Nanobody substitutions at a helix-loop-helix site on NusB

A glycine in a short loop between two helices is the landmark of this site on NusB, the bacterial transcription antitermination protein. It leaves the loop backbone open to approach, among leucines and acidic side chains.

The target sequence is: MGSRRKSRELALQALYQVDLTGDLAEKALYDLKHRNPEDPEMVEFSGVLVNAVITNLDSIDRVIIKAAQNWTMDRMALIDRNIIRLGVAQLQHLEEQVPPKVAIDESIELAKKFGDEESGRFINGVLDKIFKDMEKKER

The starting nanobody, of 116 residues, is: QLQLVESGGGLVQAGGSLRLSCTASGSTRSMGWFRQGPGKEREFVAVIRVTDGITYYVDSVKGRFTISRDNAKNTLYLQMNSLKSEDTAVYYCAAADRSSGLTTYWGKGTRVTVSS

The predicted pose of the binder on its target:
Amino acid sequence: MGSRRKSRELALQALYQVDLTGDLAEKALYDLKHRNPEDPEMVEFSGVLVNAVITNLDSIDRVIIKAAQNWTMDRMALIDRNIIRLGVAQLQHLEEQVPPKVAIDESIELAKKFGDEESGRFINGVLDKIFKDMEKKER
Amino acid sequence: QLQLVESGGGLVQAGGSLRLSCTASGSTRSMGWFRQGPGKEREFVAVIRVTDGITYYVDSVKGRFTISRDNAKNTLYLQMNSLKSEDTAVYYCAAADRSSGLTTYWGKGTRVTVSS
């Protein structure tokens, strides 16, 4: 497992915990930076991921709602919506660091590991729609 | 739009005490205190978790600071005892957004200065 894949797993766990418990996102970021010293580069990238989500959350959630047709954020499984948030953050806010195909493929890997049987298909559909919409606007 | 108003900051001698207050204009999830010292990034101080009421503190304030909440008044408190010069900072109240869980609302801050 590559260092960046593990970074995505840590970021997802932090976001999921905040969403589940109602903790402050900035406290979760502090915990991430202080509880996992074993690999500084892995910890740094997971912090970049979490920060991209929390600083762009309003924009990210609006994009998700538009793409998810007939779904609201509160109807999604907590794990699924946070995987999608991470995916969107990478597609729209970390373009220089993460190729679009990697962002989508790694989101599907998170869904396989942490989601249920339907998570991968759902997440792929949402992220693919968002990516296609981005390509149209780049014209 | 959730609004947070802090009060209780001021100038205090080392070893002294202050009590900070933060009143929220509406319902909140978890609430907490952060601080920003001169030339430093904003750092976590204390939080009350909404789901179970458990409190967490940064190590440097454990045993000296106590966070508490009065739900009837929508008011968060930070009792700061045995203050040290390194506690000098602007203290910010923070609250998690009720709807999304990840959005944080911030107060304008209240300044605490601890003199020797």
């Amino acid at each position: 497992m590559g260092s960046r894949r593990k970074s995505r797993e840590l970021a997802l766990q932090a976001l999921y915990q905040v969403d589940l418990t109602g903790d402050l996102a900035e406290k979760a970021l502090y915990d991430l930076k202080h509880r996992n010293p074993e690999d500084p580069e892995m910890v740094e990238f997971s912090g970049v991921l979490v920060n991209a989500v929390i600083t762009n959350l309003d924009s990210i959630d609006r994009v998700i709602i538009k793409a998810a047709q007939n779904w609201t954020m509160d109807r999604m499984a907590l794990i699924d919506r946070n995987i999608i948030r991470l995916g969107v953050a990478q597609l729209q806010h970390l373009e220089e660091q993460v190729p679009p195909k990697v962002a989508i493929d790694e989101s599907i890997e998170l869904a396989k590991k942490f989601g249920d049987e339907e998570s991968g298909r759902f997440i792929n559909g949402v992220l693919d729609k968002i990516f296609k919409d981005m390509e149209k606007k780049e014209r | 739009q959730l609004q947070l108003v802090e009060s209780g900051g001021g100038l205090v001698q080392a070893g002294g005490s202050l009590r900070l207050s933060c009143t929220a204009s509406g319902s909140t999830r978890s609430m907490g205190w952060f601080r920003q010292g001169p030339g430093k990034e904003r750092e976590f101080v204390a939080v009350i978790r909404v789901t179970d009421g458990i409190t967490y503190y940064v190590d440097s304030v454990k045993g000296r600071f106590t966070i508490s909440r009065d739900n009837a008044k929508n008011t968060l408190y930070l009792q700061m005892n045995s203050l040290k010069s390194e506690d000098t900072a602007v203290y910010y109240c923070a609250a998690a957004d009720r709807s999304s869980g990840l959005t944080t609302y911030w107060g304008k801050g209240t300044r605490v200065t601890v003199s020797s």

Every structure here is modeled, and every verdict on binding is a prediction from the modeled interface, not a measurement. Numbering runs sequentially along each chain and follows no antibody scheme. Each variant is made from the baseline, the best design so far.

1. The first variant changes the binder's T to I at position 51 and L to K at position 102. T51 rests on the target's T21, and L102 lies against its V18, L57 and R85. Swapping in this pair is predicted to leave a much weaker binder, and the starting design stays. The variant has no reliable pose. A charge on that largely nonpolar patch is a plausible cause, but the two effects cannot be separated.

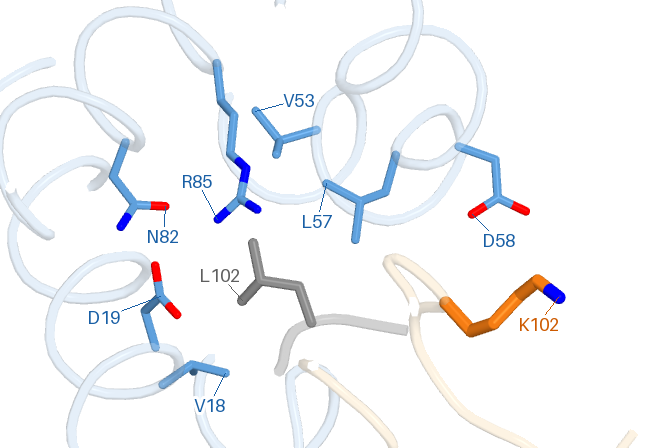
L to K at position 102, overlaid on the earlier pose, with the old side chain gray, the new one orange and target residues, including V18, L57 and R85, blue. These views use one predicted model apiece and draw its polar contacts as dashes; a bond that most other predictions lack is treated as absent in the text.

2. Next is T to V at position 104, where the threonine lies against the target's E26 and hydrogen-bonds to it. This variant should bind far less tightly than the baseline, and it cannot be placed with confidence. Valine has nearly the shape of threonine but no hydroxyl, which suggests that the polar contact matters.

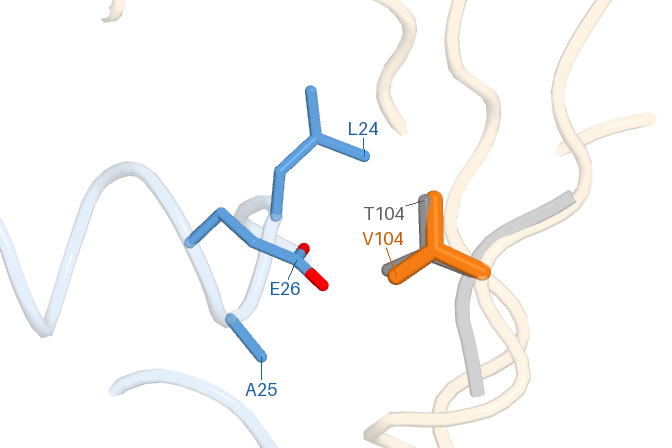
T to V at position 104, overlaid on the earlier pose beside the target's L24, A25 and E26.

3. T to A at position 104 trims the same E26 partner to a methyl group. Predicted binding is far worse than the baseline's. No dependable pose emerges; presumably alanine gives up both the hydrogen bond and some packing, with nothing in return.

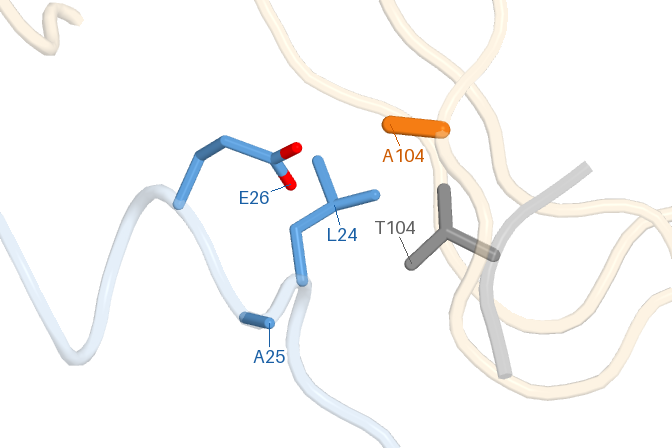
T to A at position 104, with the target's L24, A25 and E26.

4. Two changes are made to the binder: S to N at position 100 and T to E at position 104. S100 only grazes the target's D19, L57 and R85, while T104 bonds to E26. The computed outcome is a decline, and neither is kept. The pose is uncertain. A carboxylate beside E26 could be repelled, though its share of the loss is unknown.

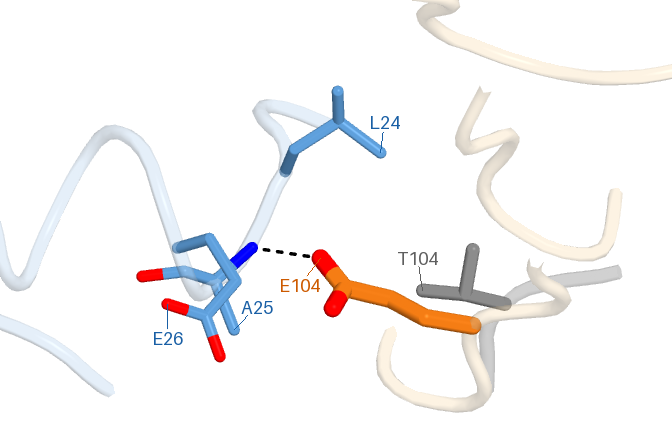
T to E at position 104, with the target's L24, A25 and E26.

5. The binder's G101 brushes the target's V18 and D23. When G to L at position 101 is introduced, modeled binding declines. The leucine only skims D19, R81 and R85, and the binder's R49 comes off D23. The added bulk seems to shift the fit without finding useful packing of its own.

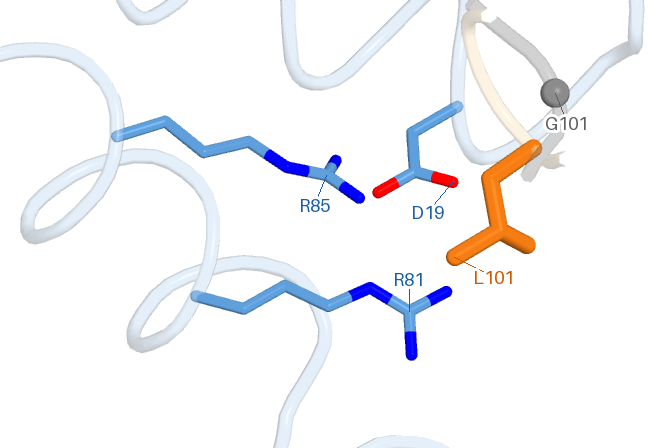
G to L at position 101, with the target's D19, R81 and R85.

6. T to R at position 104 replaces the hydroxyl that bonds to the target's E26 with a long, positive side chain. Computed against the baseline, the outcome is strongly negative for binding. There is no trustworthy pose to inspect. Opposite charge alone appears insufficient, perhaps because arginine is too long for the space.

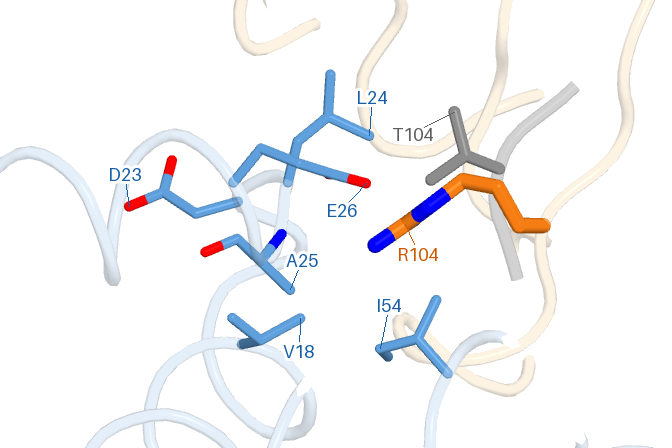
T to R at position 104, with target residues including L24, A25, E26 and I54.

7. One residue earlier comes T to K at position 103, where the threonine hardly reaches the target's L57 and D58. Swapping in lysine is predicted to give a stronger binder, and this becomes the baseline. K103 lies against D58 and forms a salt bridge with it. Length and charge together probably turn a marginal contact into a useful one.

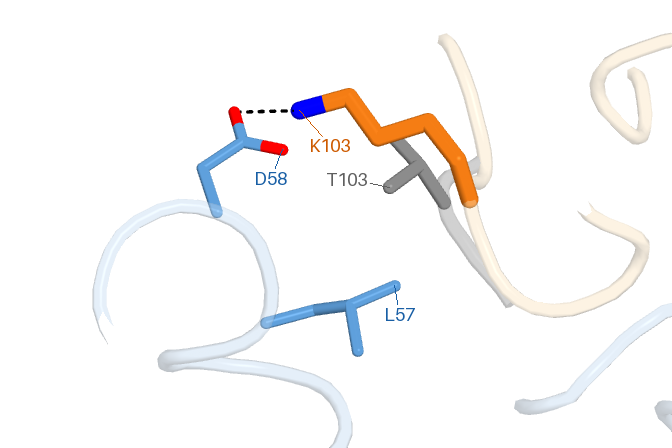
T to K at position 103, with the target's L57 and D58.

8. This variant combines S to E at position 30 with K to F at position 103. S30 hydrogen-bonds to the backbone of the target's loop glycine, G22, and touches D23 and L24; K103 pairs with D58. The variant should bind much less tightly than the baseline. Its placement is unresolved. Phenylalanine cannot keep the salt bridge, and glutamate brings negative charge near D23, so either could contribute.

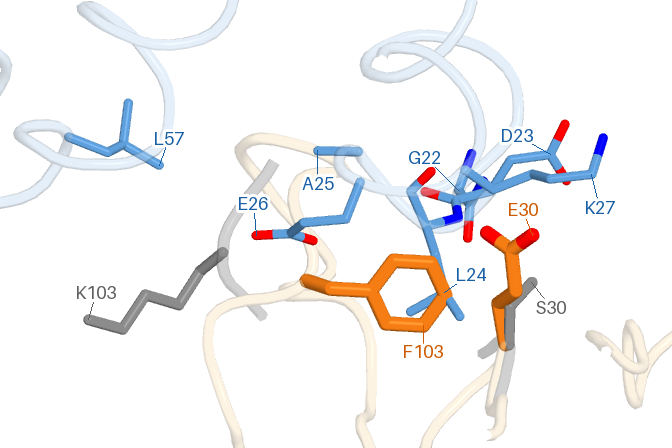
S to E at position 30 and K to F at position 103, overlaid on the earlier pose with target residues including G22, D23, L24 and L57.

9. T to Q at position 104 puts a longer, neutral polar group in place of the threonine bonded to the target's E26. Expected binding is worse than the baseline's, so threonine stays. Q104 hydrogen-bonds to the backbone of A25 and rests on L24 and A25. The binder's F34 and A94 also reach L24, and its R42 forms a salt bridge with E26. These gains do not explain the decline, though losing the original hydrogen bond may count.

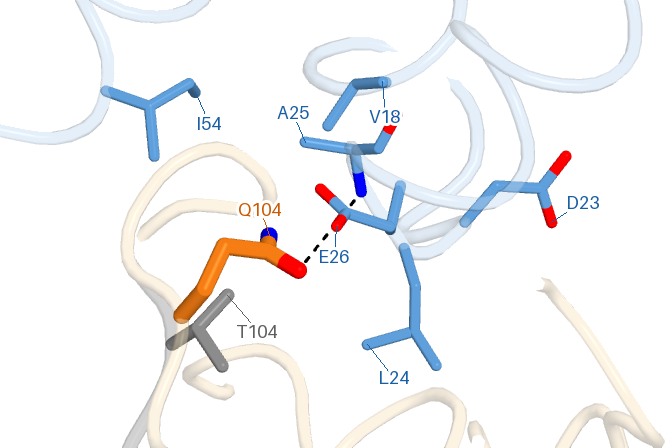
T to Q at position 104, with target residues including L24, A25 and E26.

10. A single change is made, S to I at position 30, at the serine that bonds to the target's G22 backbone. The predicted outcome is a steep decline. Isoleucine still touches D23 and L24 but cannot make that bond. The binder's R29 also loses a hydrogen bond to the T21 backbone, and its V47 leaves L24. A small polar residue probably lets the target loop seat closely.

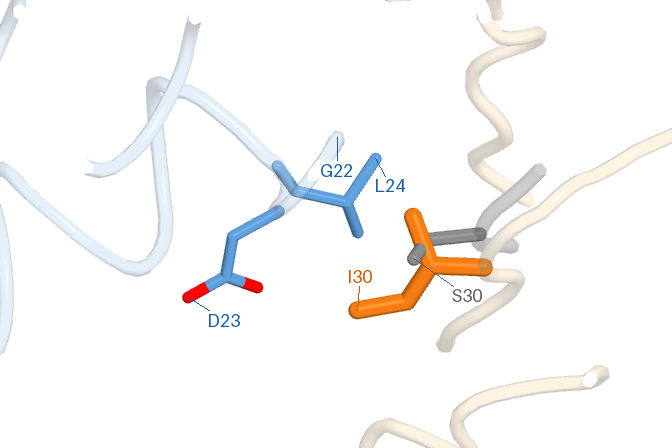
S to I at position 30, with the target's G22, D23 and L24.

11. The binder's G53 has no consistent target contact, whereas its L102 sits against V18, D19, L57 and R85. When G to D at position 53 and L to S at position 102 are introduced, computed binding falls sharply. D53 likewise finds no steady partner, and S102 makes only glancing contacts. The binder's F34 gains L24, while its R29 loses the bond to T21. Lost leucine packing is the likelier cause, although an indirect effect of D53 remains possible.

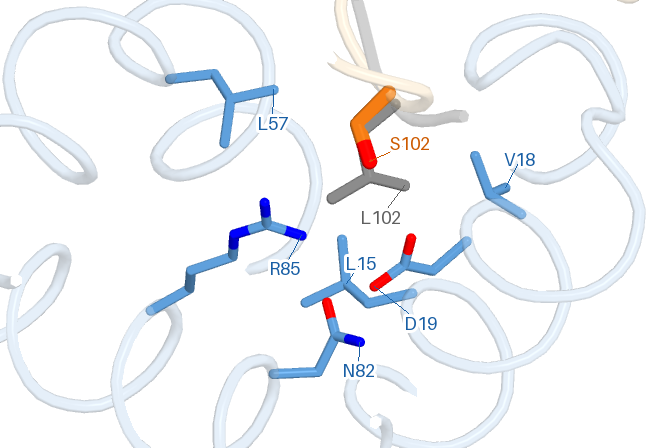
L to S at position 102, with target residues including V18, D19, L57 and R85.

12. S to Y at position 30 comes with A to D at position 95. The serine bonds to the target's G22, and the alanine lies just within reach of L24. Against the baseline, the computed effect on binding is strongly negative, with no settled pose. A ring crowding the loop, a charge near L24, or both could be responsible.

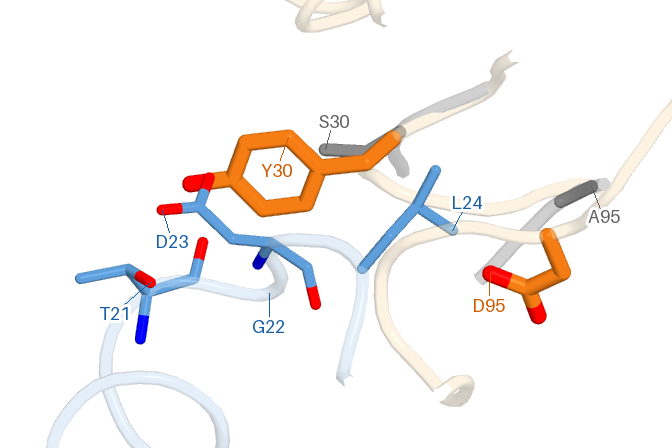
S to Y at position 30 and A to D at position 95, overlaid on the earlier pose with the target's T21, G22, D23 and L24.

13. Here S to N at position 100 joins T to Q at position 104. S100 lightly touches the target's D19, and T104 bonds to E26. Swapping in both is predicted to give a stronger binder, and they join K103 in the baseline. Q104 hydrogen-bonds to the backbone of D23 and A25 and lies against L24, A25 and I54. The binder's F34 and A94 again reach L24 and its R42 pairs with E26, while its V58 leaves Y30. N100 only brushes L57 and D61, yet glutamine without it loses ground in variant 9. Asparagine may therefore act indirectly, adjusting the binder's loop so that Q104 seats better.

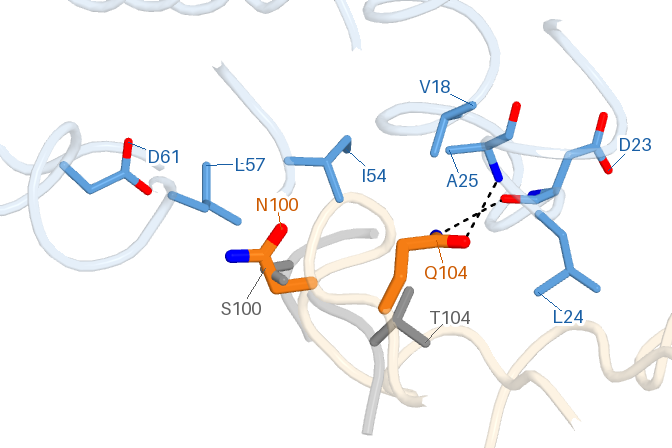
T to Q at position 104 and S to N at position 100, with target residues including D23, A25, I54, L57 and D61.

14. R to Y at position 29 replaces an arginine that hydrogen-bonds to the target's L20 backbone and rests on G22. This variant should bind less tightly than the baseline. Tyrosine keeps the G22 contact but not the bond, probably because its rigid ring cannot aim a donor as flexible arginine can.

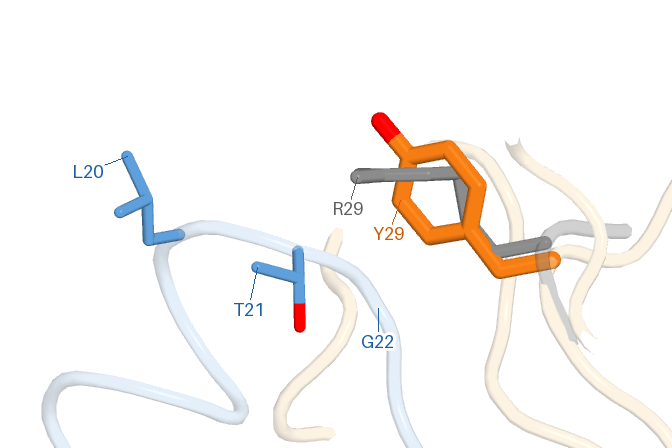
R to Y at position 29, with the target's L20, T21 and G22.

15. L to E at position 102 alters a leucine now nestled among the target's L15, V18, D19, I54, L57 and R85. Modeled binding is far worse than the baseline's, and no convincing pose is found. Despite the nearby R85, burying a carboxylate among nonpolar side chains and beside D19 is probably costly. This time the loss belongs to position 102 alone.

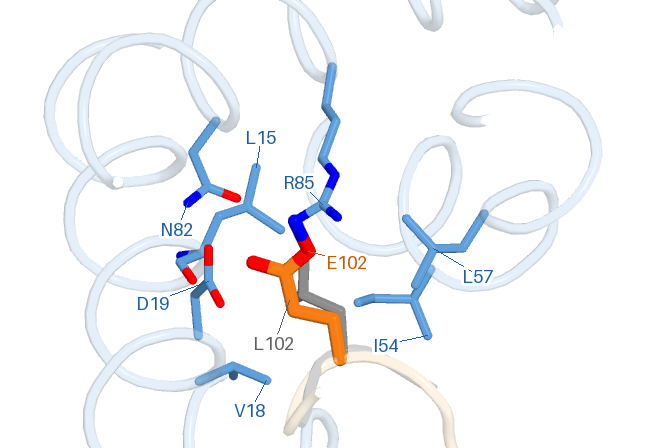
L to E at position 102, with target residues including L15, V18, D19, I54, L57 and R85.

16. The change is R to S at position 29, shortening the side chain that reaches the target's L20 backbone. The predicted outcome is a decline. Serine touches G22 and bonds to its backbone instead. The binder's S30 gains L24 and its E41 pairs with the target's K33, but S30 loses its backbone-to-backbone bond with G22, and the binder's A96 and L102 leave G22 and L15 respectively. As with tyrosine, the missing L20 bond may matter.

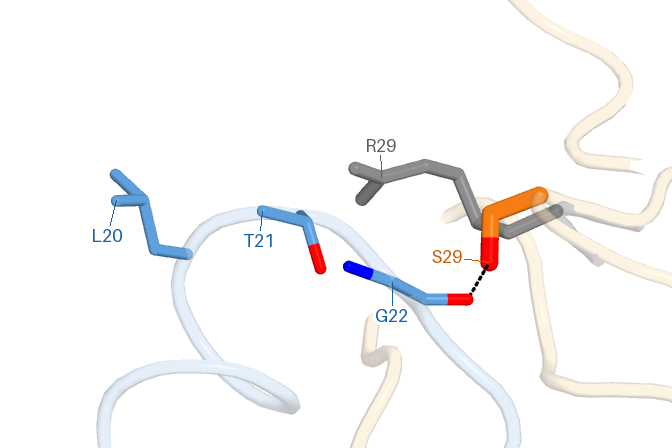
R to S at position 29, with the target's L20, T21 and G22.

17. The binder's G32 just meets the target's L24, and its N100 skims L57 and D61. When G to N at position 32 and N to K at position 100 are introduced, predicted binding drops steeply, and the baseline stands. The pose is too uncertain to read. Asparagine might crowd L24, or lysine might undo the indirect help of N100.

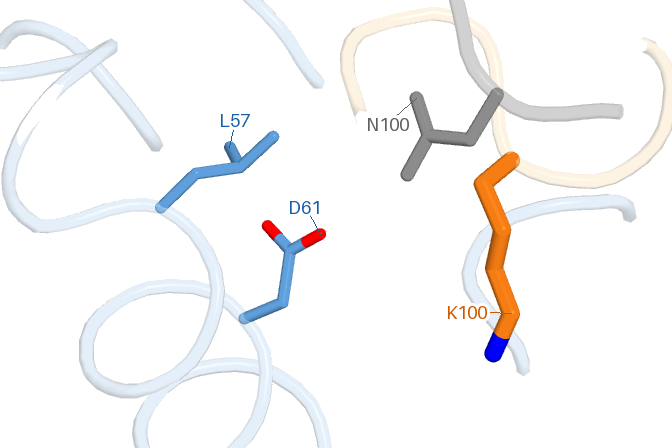
N to K at position 100, with the target's L57 and D61.

The best design is variant 13, carrying S to N at position 100, T to K at position 103 and T to Q at position 104. Its interface is modeled with confidence, and it is predicted to bind far better than the start.

Its sequence is: QLQLVESGGGLVQAGGSLRLSCTASGSTRSMGWFRQGPGKEREFVAVIRVTDGITYYVDSVKGRFTISRDNAKNTLYLQMNSLKSEDTAVYYCAAADRSNGLKQYWGKGTRVTVSS

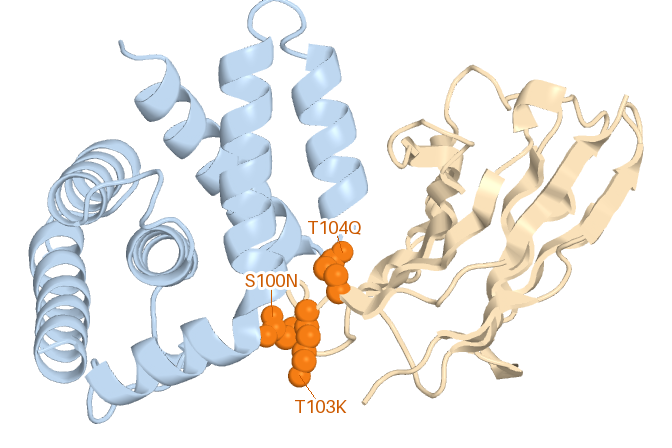
The final complex, with the target pale blue, the binder pale orange and the side chains that differ from the start as orange spheres.

The predictions favor a binder that hydrogen-bonds to the backbone in and around the target's G22 loop and covers the neighboring nonpolar patch. That means a long donor, arginine, at binder position 29, a small serine at 30, and leucine at 102 against the target's L15, V18, I54 and L57. Lysine at 103 complements D58. Position 104 prefers a neutral hydrogen-bonding side chain: threonine or, better, glutamine when asparagine occupies 100. Around these, the binder's F34, R42, F44, V47, Y56, A94 and W106 cover the target's L24, E26, K27 and Y30, though no variant tests them.

The predictions disfavor bulk at binder positions 30 and 101, charged or small polar residues at 102, and charged or purely nonpolar residues at 104. Extra modeled contacts alone are not enough reason to keep a substitution.